The target is a DUF2285 domain-containing protein from Alphaproteobacteria.

Target sequence: MDPENSHPIADVAPSDEHVTDYDRVHFKVYLRMLDAAKEGAAWEEVSSILLGIDPLREPVRAKRAYETHLARARWLAKDGYKDLLAGPA

Starting nanobody (VHH), numbered sequentially rather than by an antibody scheme: EVQLVESGGGVVQPGGSLRLSCAASGFTFSNYIMSWVRQAPGKGPEWVSSISISGAYKLYADSVKGRFTISRDNSKNTLYLQMNSLRPEDTALYYCAKEGEKPGDFDYSSQGTLVTVSS

Predicted complex (target, then binder):
Amino acid sequence: MDPENSHPIADVAPSDEHVTDYDRVHFKVYLRMLDAAKEGAAWEEVSSILLGIDPLREPVRAKRAYETHLARARWLAKDGYKDLLAGPA
Amino acid sequence: EVQLVESGGGVVQPGGSLRLSCAASGFTFSNYIMSWVRQAPGKGPEWVSSISISGAYKLYADSVKGRFTISRDNSKNTLYLQMNSLRPEDTALYYCAKEGEKPGDFDYSSQGTLVTVSS
């Protein structure tokens, strides 16, 4: 699959059980979002800089994209517990 | 200039373990997401794992999850891959990779380190 043709930043991140082509194209976004969240960065800055969605013009869309991509990143980044869906890692 | 030098490969029996290292120079290692990519004979490159800048967050291909652990030591400019429960299908040339400019893109080392898993 050609990532450039298929995978612009979506308003809603995937919920698939396995790594998707979208995830492979955007793994940098996921990992940078996780580090940014750990450092307390504002969701508005994260959406603007990492997702390319302007929170001032499109706040609902930007917030939804932030939340779903951050959730996807957290789900995919769990060590050793993907199938268990345990609480905090 | 960017240099990535892999080591730690070798021949191991199924079920064995190896620890790969990647020494980085020529860039600010702690500013870049790092990845492991492997290439089996006659196949294209396969992403294995990526690690966040801080080292706190890690992503794995489904085929290695639970068996491989990526880590980094930003004070030593070194990336690691601990490989446990090795299988014959893990046989490949393993490269460390610095995040590239485009989404999903990587800057590979030209050398890699060979891992052979065979009886």

All structures and outcomes here are computed predictions, not experimental measurements.

The first variant makes two mutations in the nanobody, A56I and E101D. A56 rests against target K38, while E101 has no stable partner on the target. The pair is predicted to be beneficial and becomes the template, the best design so far and the base for further mutations. I56 still lies against K38, and D101 just grazes target K28. The larger isoleucine may cover the aliphatic part of K38 better, but the two contributions can't be separated.

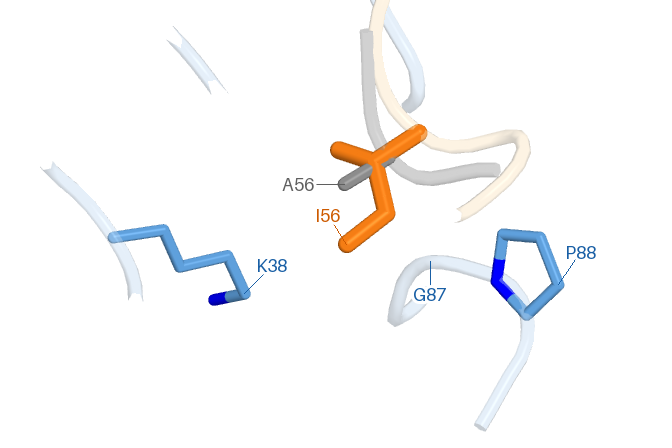
A56I beside target K38, G87 and P88, with the old side chain in gray, the new one in orange and target residues in blue. Here and below, any dashes link polar atoms that lie close in one sampled model; some don't hold up in repeat predictions, and the text doesn't count them.

Next come S35R and L59Y. Binder S35 only brushes target F27, whereas L59 nestles among target F27, Y30, L31, L76 and A77. This variant ranks far worse than the template and is dropped. It has no reliable predicted pose, so there are no new contacts to read. Both side chains grow beside a largely hydrophobic patch, so crowding is plausible, as is the cost of burying arginine's charge.

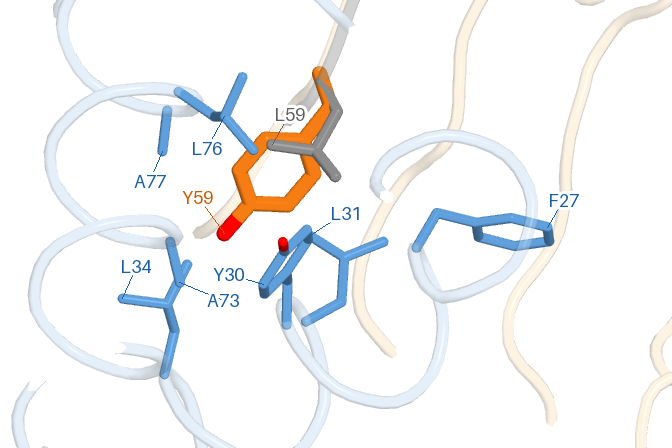
L59Y overlaid on the template's pose, among target residues including F27, Y30, L31, L76 and A77.

Y57K and F106W change two of the binder's aromatics. Y57 lies across target L34, D35 and K38, and F106 contacts target F27. The combination is predicted to be severely damaging, and the nanobody can no longer be placed with confidence. Lysine would give up the ring's flat packing surface and bring a positive charge near K38, while tryptophan may be too large beside F27. Either could be responsible.

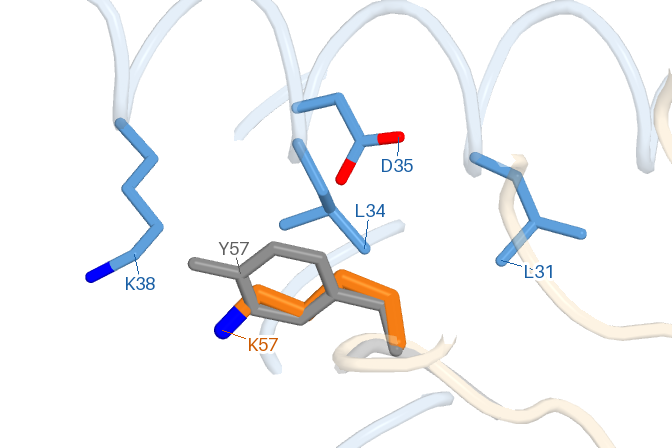
Y57K superimposed on the template's pose, with target L31, L34, D35 and K38.

I53P replaces a residue whose backbone hydrogen-bonds to target D35. The mutation is predicted to be neutral, and the template keeps isoleucine. Proline, which has no backbone NH to donate, loses that bond and only skims target R32 and D35. Meanwhile binder N31 gains a backbone hydrogen bond to R32, which may offset the loss.

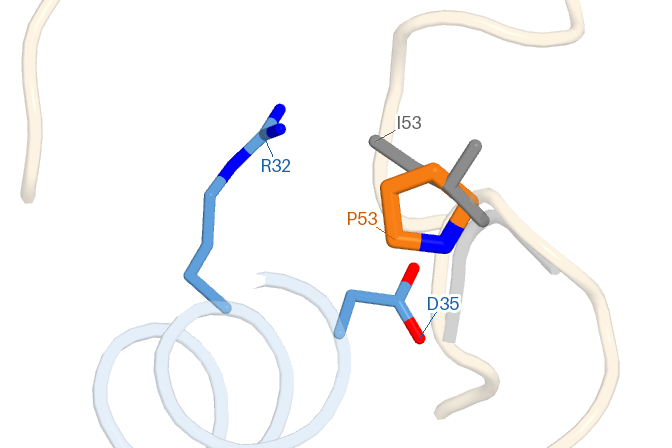
I53P next to target R32 and D35.

Y57H, made alone, changes the ring that sits on target L34, D35 and K38. It is computed to be unfavorable and is not kept. Histidine touches the same residues and even adds a hydrogen bond to D35, but the backbone bond from binder I53 to D35 disappears. The smaller, more polar ring probably packs less well on this helix. A new hydrogen bond need not be a net gain.

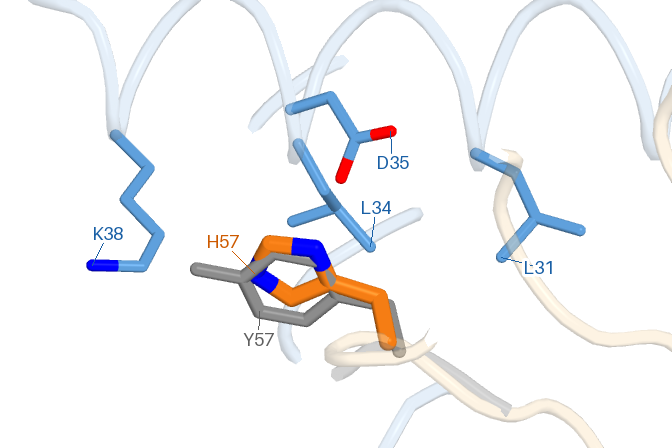
Y57H with target L31, L34, D35 and K38.

S52Y and S54R replace two serines that hydrogen-bond to target D35. S52 also touches target L31, and S54 uses its backbone as well as its side chain. The predicted effect is strongly deleterious, with no dependable model of the complex. Arginine near an aspartate looks attractive on paper, but these small residues lie close against the helix, and there may be no room for one or both replacements.

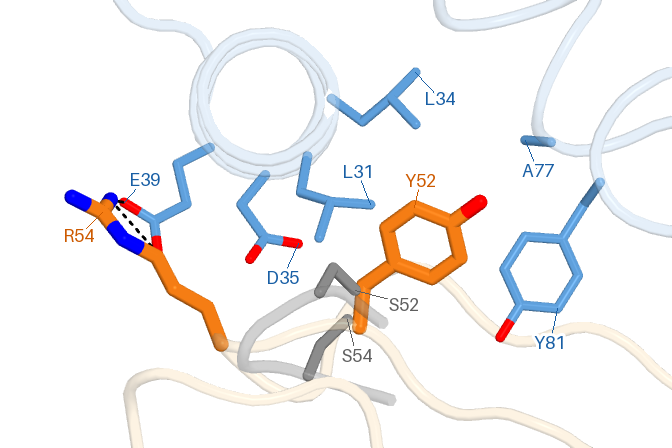
S52Y and S54R, with target residues including L31, L34, D35 and E39.

Another variant combines Y57R with K102L. The tyrosine covers target L34, D35 and K38, and the backbone of K102 hydrogen-bonds to target K28. It ranks far worse, and no convincing pose emerges. Lysine and histidine at binder position 57 also appear in poorer variants, so losing the tyrosine is the natural suspect, although this pair alone can't clear K102L.

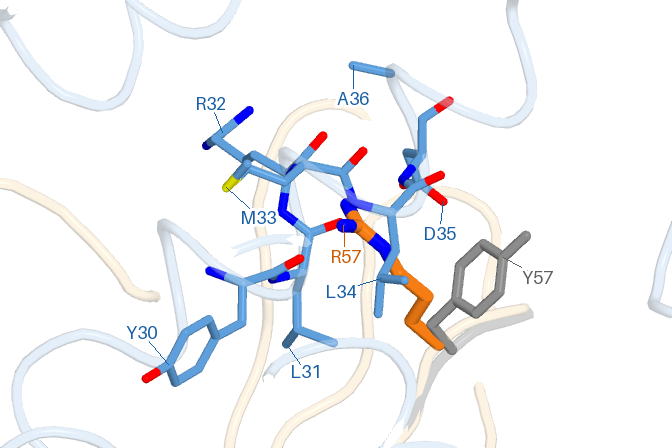
Y57R placed on the template's pose, along target residues Y30 through A36.

I33V trims a side chain that contacts target F27, K28, L31 and R32, while S50Y enlarges one that contacts F27. Together they are computed to be highly unfavorable. The nanobody shifts: Y50 lies against F27 and L31, V33 keeps only K28 and L31, and binder L59 loses target A77. Binder N31 picks up a backbone hydrogen bond to R32. The tyrosine may be wedging the surfaces out of register, though the reduced reach of valine could matter too.

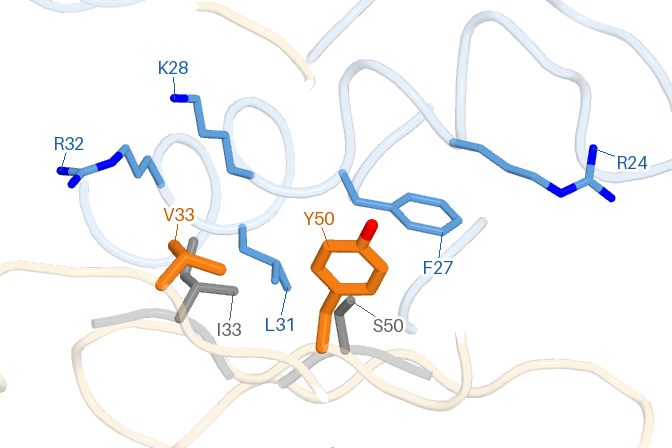
I33V and S50Y with target R24, F27, K28, L31 and R32.

S50G removes that same serine side chain from beside target F27. This is predicted to be advantageous, and the template now carries S50G, A56I and E101D. G50 makes only glancing contact with target F27 and L31, but binder S35 now settles against F27. The backbone hydrogen bond from binder G100 to target K28 is lost. A likely reading is that the extra room lets the phenylalanine ring seat better against the nanobody.

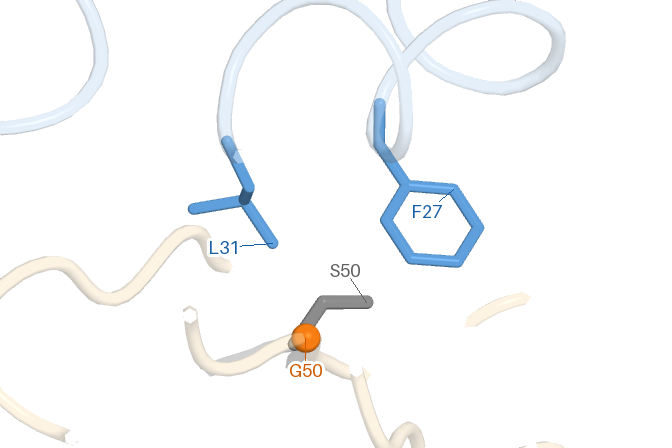
S50G beside target F27 and L31.

On this template, Y57H is paired with L59S. Y57 contacts target L34, D35 and K38, and L59 sits in the patch formed by target F27, Y30, L31, L76 and A77. The variant ranks far worse and yields no trustworthy pose. Y57H alone carries a milder penalty on the previous template, which suggests that swapping leucine for a small polar residue adds a cost, probably by leaving the hydrophobic patch unfilled.

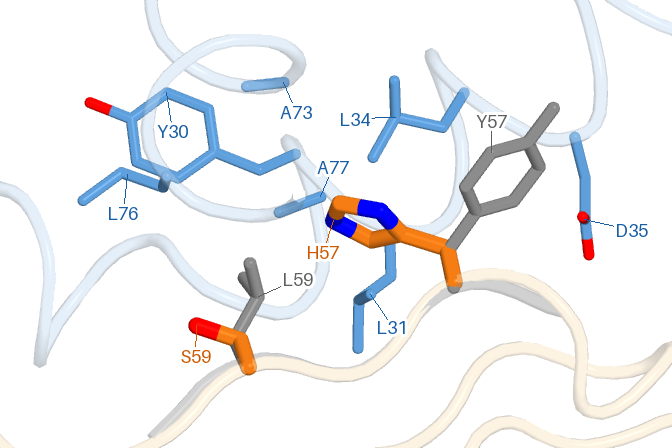
L59S and Y57H overlaid on the template's pose, with target residues including Y30, L31, L34, D35 and L76.

I33F and S54Y introduce two aromatic rings. I33 is in contact with target K28, L31 and R32, and S54 hydrogen-bonds to target D35. The pair is predicted to be very damaging, leaving the binding mode unresolved. Both positions face the same target helix, and a rigid ring at either might keep the nanobody from approaching it closely.

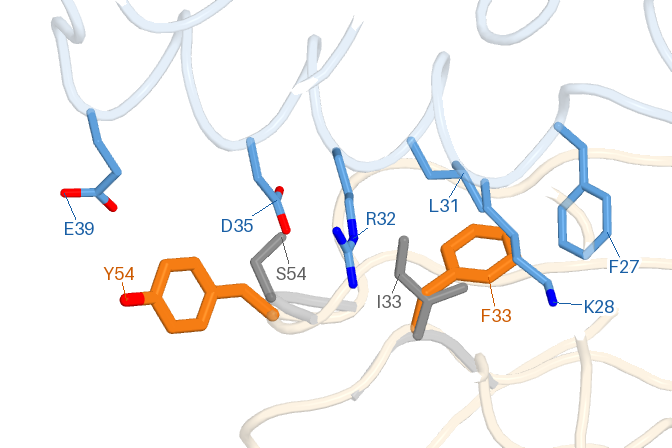
I33F and S54Y superimposed on the template's pose, with target F27, K28, L31, R32, D35 and E39.

S54G and K102L follow. S54 has its hydrogen bonds to target D35, while K102 makes no persistent target contact in the current template. The result is computed to be favorable, so both mutations join the template. The pose shifts, neither new residue holds a steady contact, and binder S52 and I53 also lose their hydrogen bonds to D35. The contacts don't explain the gain. It does suggest that those bonds are dispensable, and it points further toward Y57R as the problem in the earlier pairing with K102L.

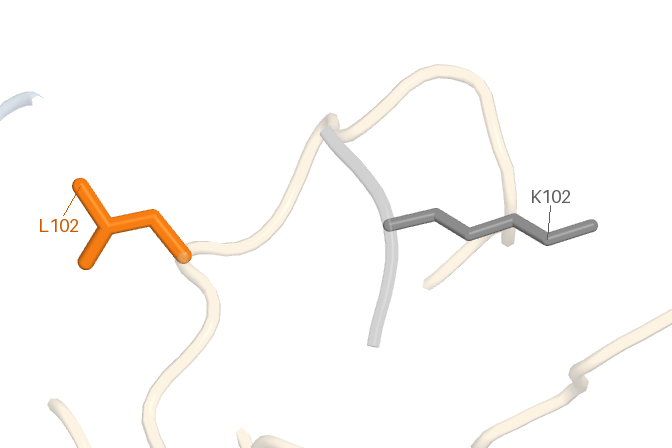
K102L with the previous binder overlaid on the new pose, and no target residue near enough to draw.

G50S restores the serine where glycine lightly touches target F27 and L31, and I56L changes the branching of the residue on target K38. This variant is predicted to be strongly deleterious. Both positions keep their partners, but the nanobody moves. Binder S35, L59 and D62 lose their packing against target F27, Y30 and H18, respectively, while target K28 gains packing from binder E99 and a backbone hydrogen bond from binder G100. This partly reverses the changes seen with S50G, so the serine is a likely contributor, though I56L may share the blame.

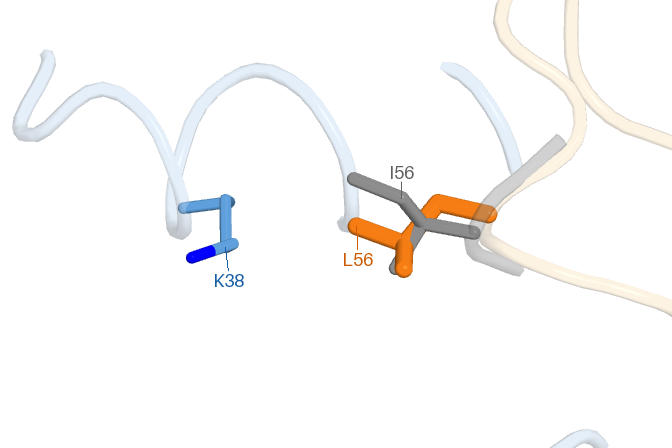
I56L against target K38.

P103Y alters a binder loop residue that has no consistent target contact in the template. It is predicted to be tolerated, with no real gain, and is not carried forward. The tyrosine reaches target P3, near the N-terminus. Chain ends are often mobile, which may be why the added contact is worth so little.

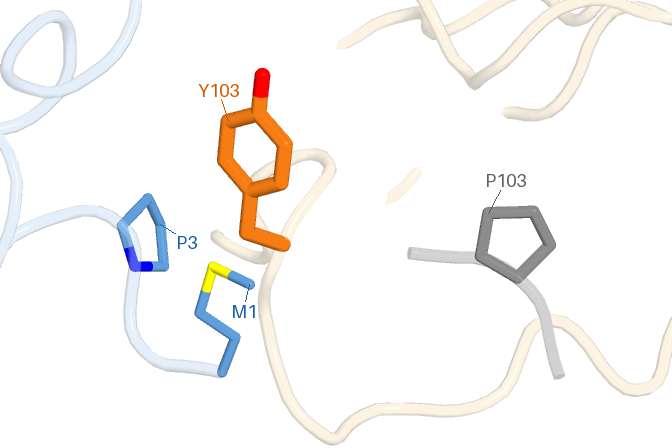
P103Y with target M1 and P3, the previous binder overlaid on the new pose.

I53R and L59W are then tested together. I53 now only grazes target D35, while L59 still occupies the patch around target F27, L31 and L76. The variant ranks far worse, with no credible docked arrangement. Position 53 accepts proline on an earlier template and contributes little contact here, so an oversized tryptophan is the likelier cause, but arginine is not tested separately.

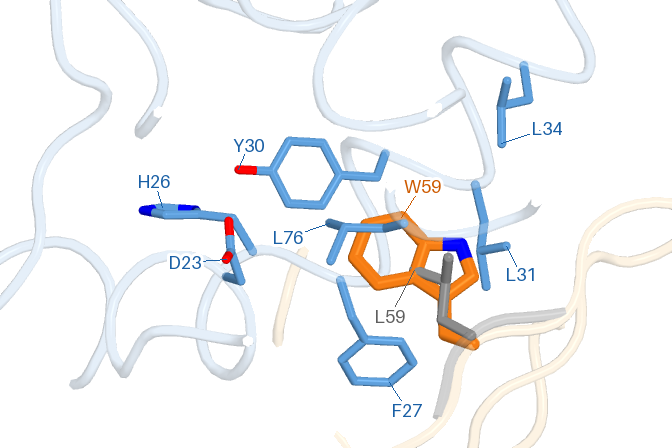
L59W placed on the template's pose, with target residues including F27, Y30, L31 and L76.

I56P swaps out the isoleucine that leans on target K38. The mutation is computed to be unfavorable, so I56 stays. Proline makes only faint contact with target D35 and K38. That fits the idea that packing along the lysine is useful, although proline's backbone restrictions could also disturb the loop.

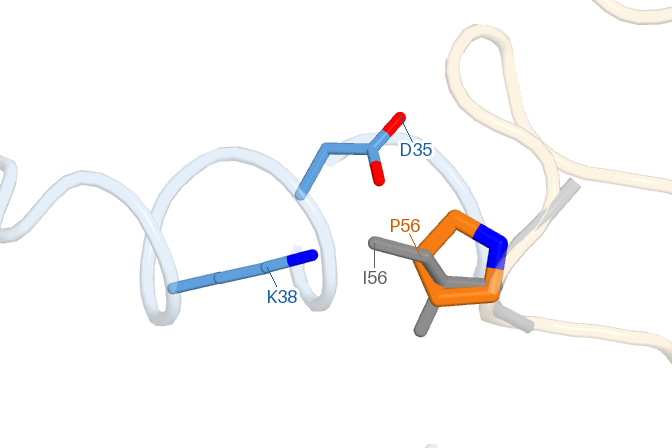
I56P near target D35 and K38.

L59Y returns, this time with E99D. L59 fills the target's hydrophobic patch, and E99 forms a salt bridge with target R32 and a backbone hydrogen bond to target K28. The pair is predicted to be severely damaging, and its pose is too uncertain to interpret. Aspartate keeps the charge but is one methylene shorter, so it may not reach R32 well. Tyrosine at 59 has already appeared in a much poorer variant and could be enough by itself.

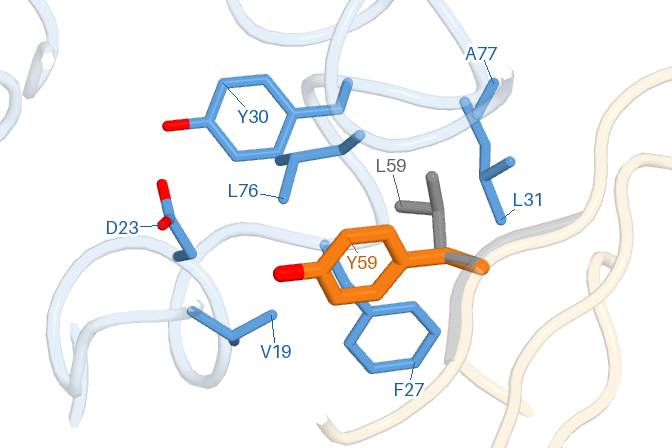
L59Y overlaid on the template's pose, with target residues including F27, Y30, L31, L76 and A77.

K58P and L59Q change adjacent residues. K58 brushes target L31, L76, A77 and Y81, and L59 is seated against target F27, Y30, L31, L76 and A77. The computed effect is highly unfavorable, with no well-defined complex. Glutamine is close to leucine in size but would put a polar amide in a greasy site, and proline could distort the strand that presents it.

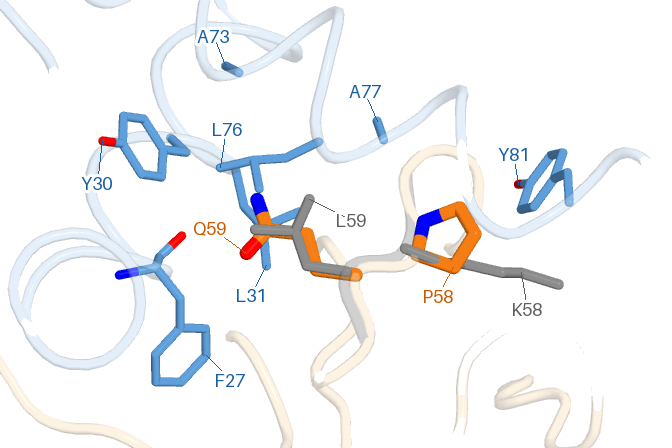
L59Q and K58P superimposed on the template's pose, with target residues including F27, L31, L76 and Y81.

I53K adds a positive charge at a position that skims target D35. Its companion, E99Q, neutralizes the glutamate that pairs with target R32 and makes a backbone hydrogen bond to target K28. This variant ranks far worse and gives no reliable placement. Loss of the salt bridge is a reasonable explanation, consistent with the E99D variant, but the lysine may also contribute.

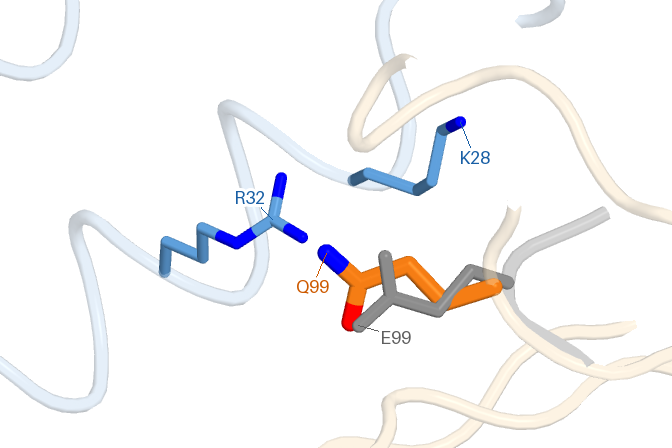
E99Q placed on the template's pose, beside target K28 and R32.

The best design overall carries S50G, S54G, A56I, E101D and K102L. It ranks far better than the starting nanobody, and its interface is predicted with confidence.

Final sequence: EVQLVESGGGVVQPGGSLRLSCAASGFTFSNYIMSWVRQAPGKGPEWVSGISIGGIYKLYADSVKGRFTISRDNSKNTLYLQMNSLRPEDTALYYCAKEGDLPGDFDYSSQGTLVTVSS

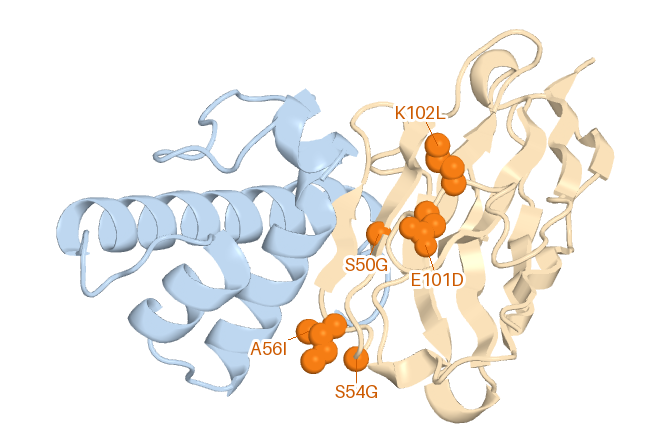
The whole final complex, with the target in pale blue, the binder in pale orange and side chains that differ from the start as orange spheres.

The predictions favor a binder that fits closely over the target's helical surface from F27 to K38 and the neighboring L76 and A77. Binder L59 sits in the hydrophobic center, where a medium-sized aliphatic side chain appears to suit best. Every larger or more polar replacement ranks far worse, though always alongside a second mutation. Binder Y57 covers target L34, D35 and K38 and is preferred over histidine, while I56 adds packing on K38 that proline doesn't match. The predictions also favor keeping the aliphatic I33 against target K28, L31 and R32, the small S52 against L31, and the acidic E99 within reach of R32, although that evidence comes from paired mutations too. Elsewhere in the final model, binder W47 meets target R24 and F27, Y60 meets target Y81, D62 meets target H18 and V19, and K65 meets target G80, none of them tested by mutation.

Leaving room also appears to matter. Glycine is favored at binder position 50, next to target F27, and is part of a beneficial pair at 54, whereas hydrogen bonds to target D35 seem optional. For better predicted binding, avoid bulky residues at binder positions 33, 35, 50, 52 and 54, a positive charge in place of Y57, an aromatic or polar residue in place of L59, and shortening or neutralizing E99.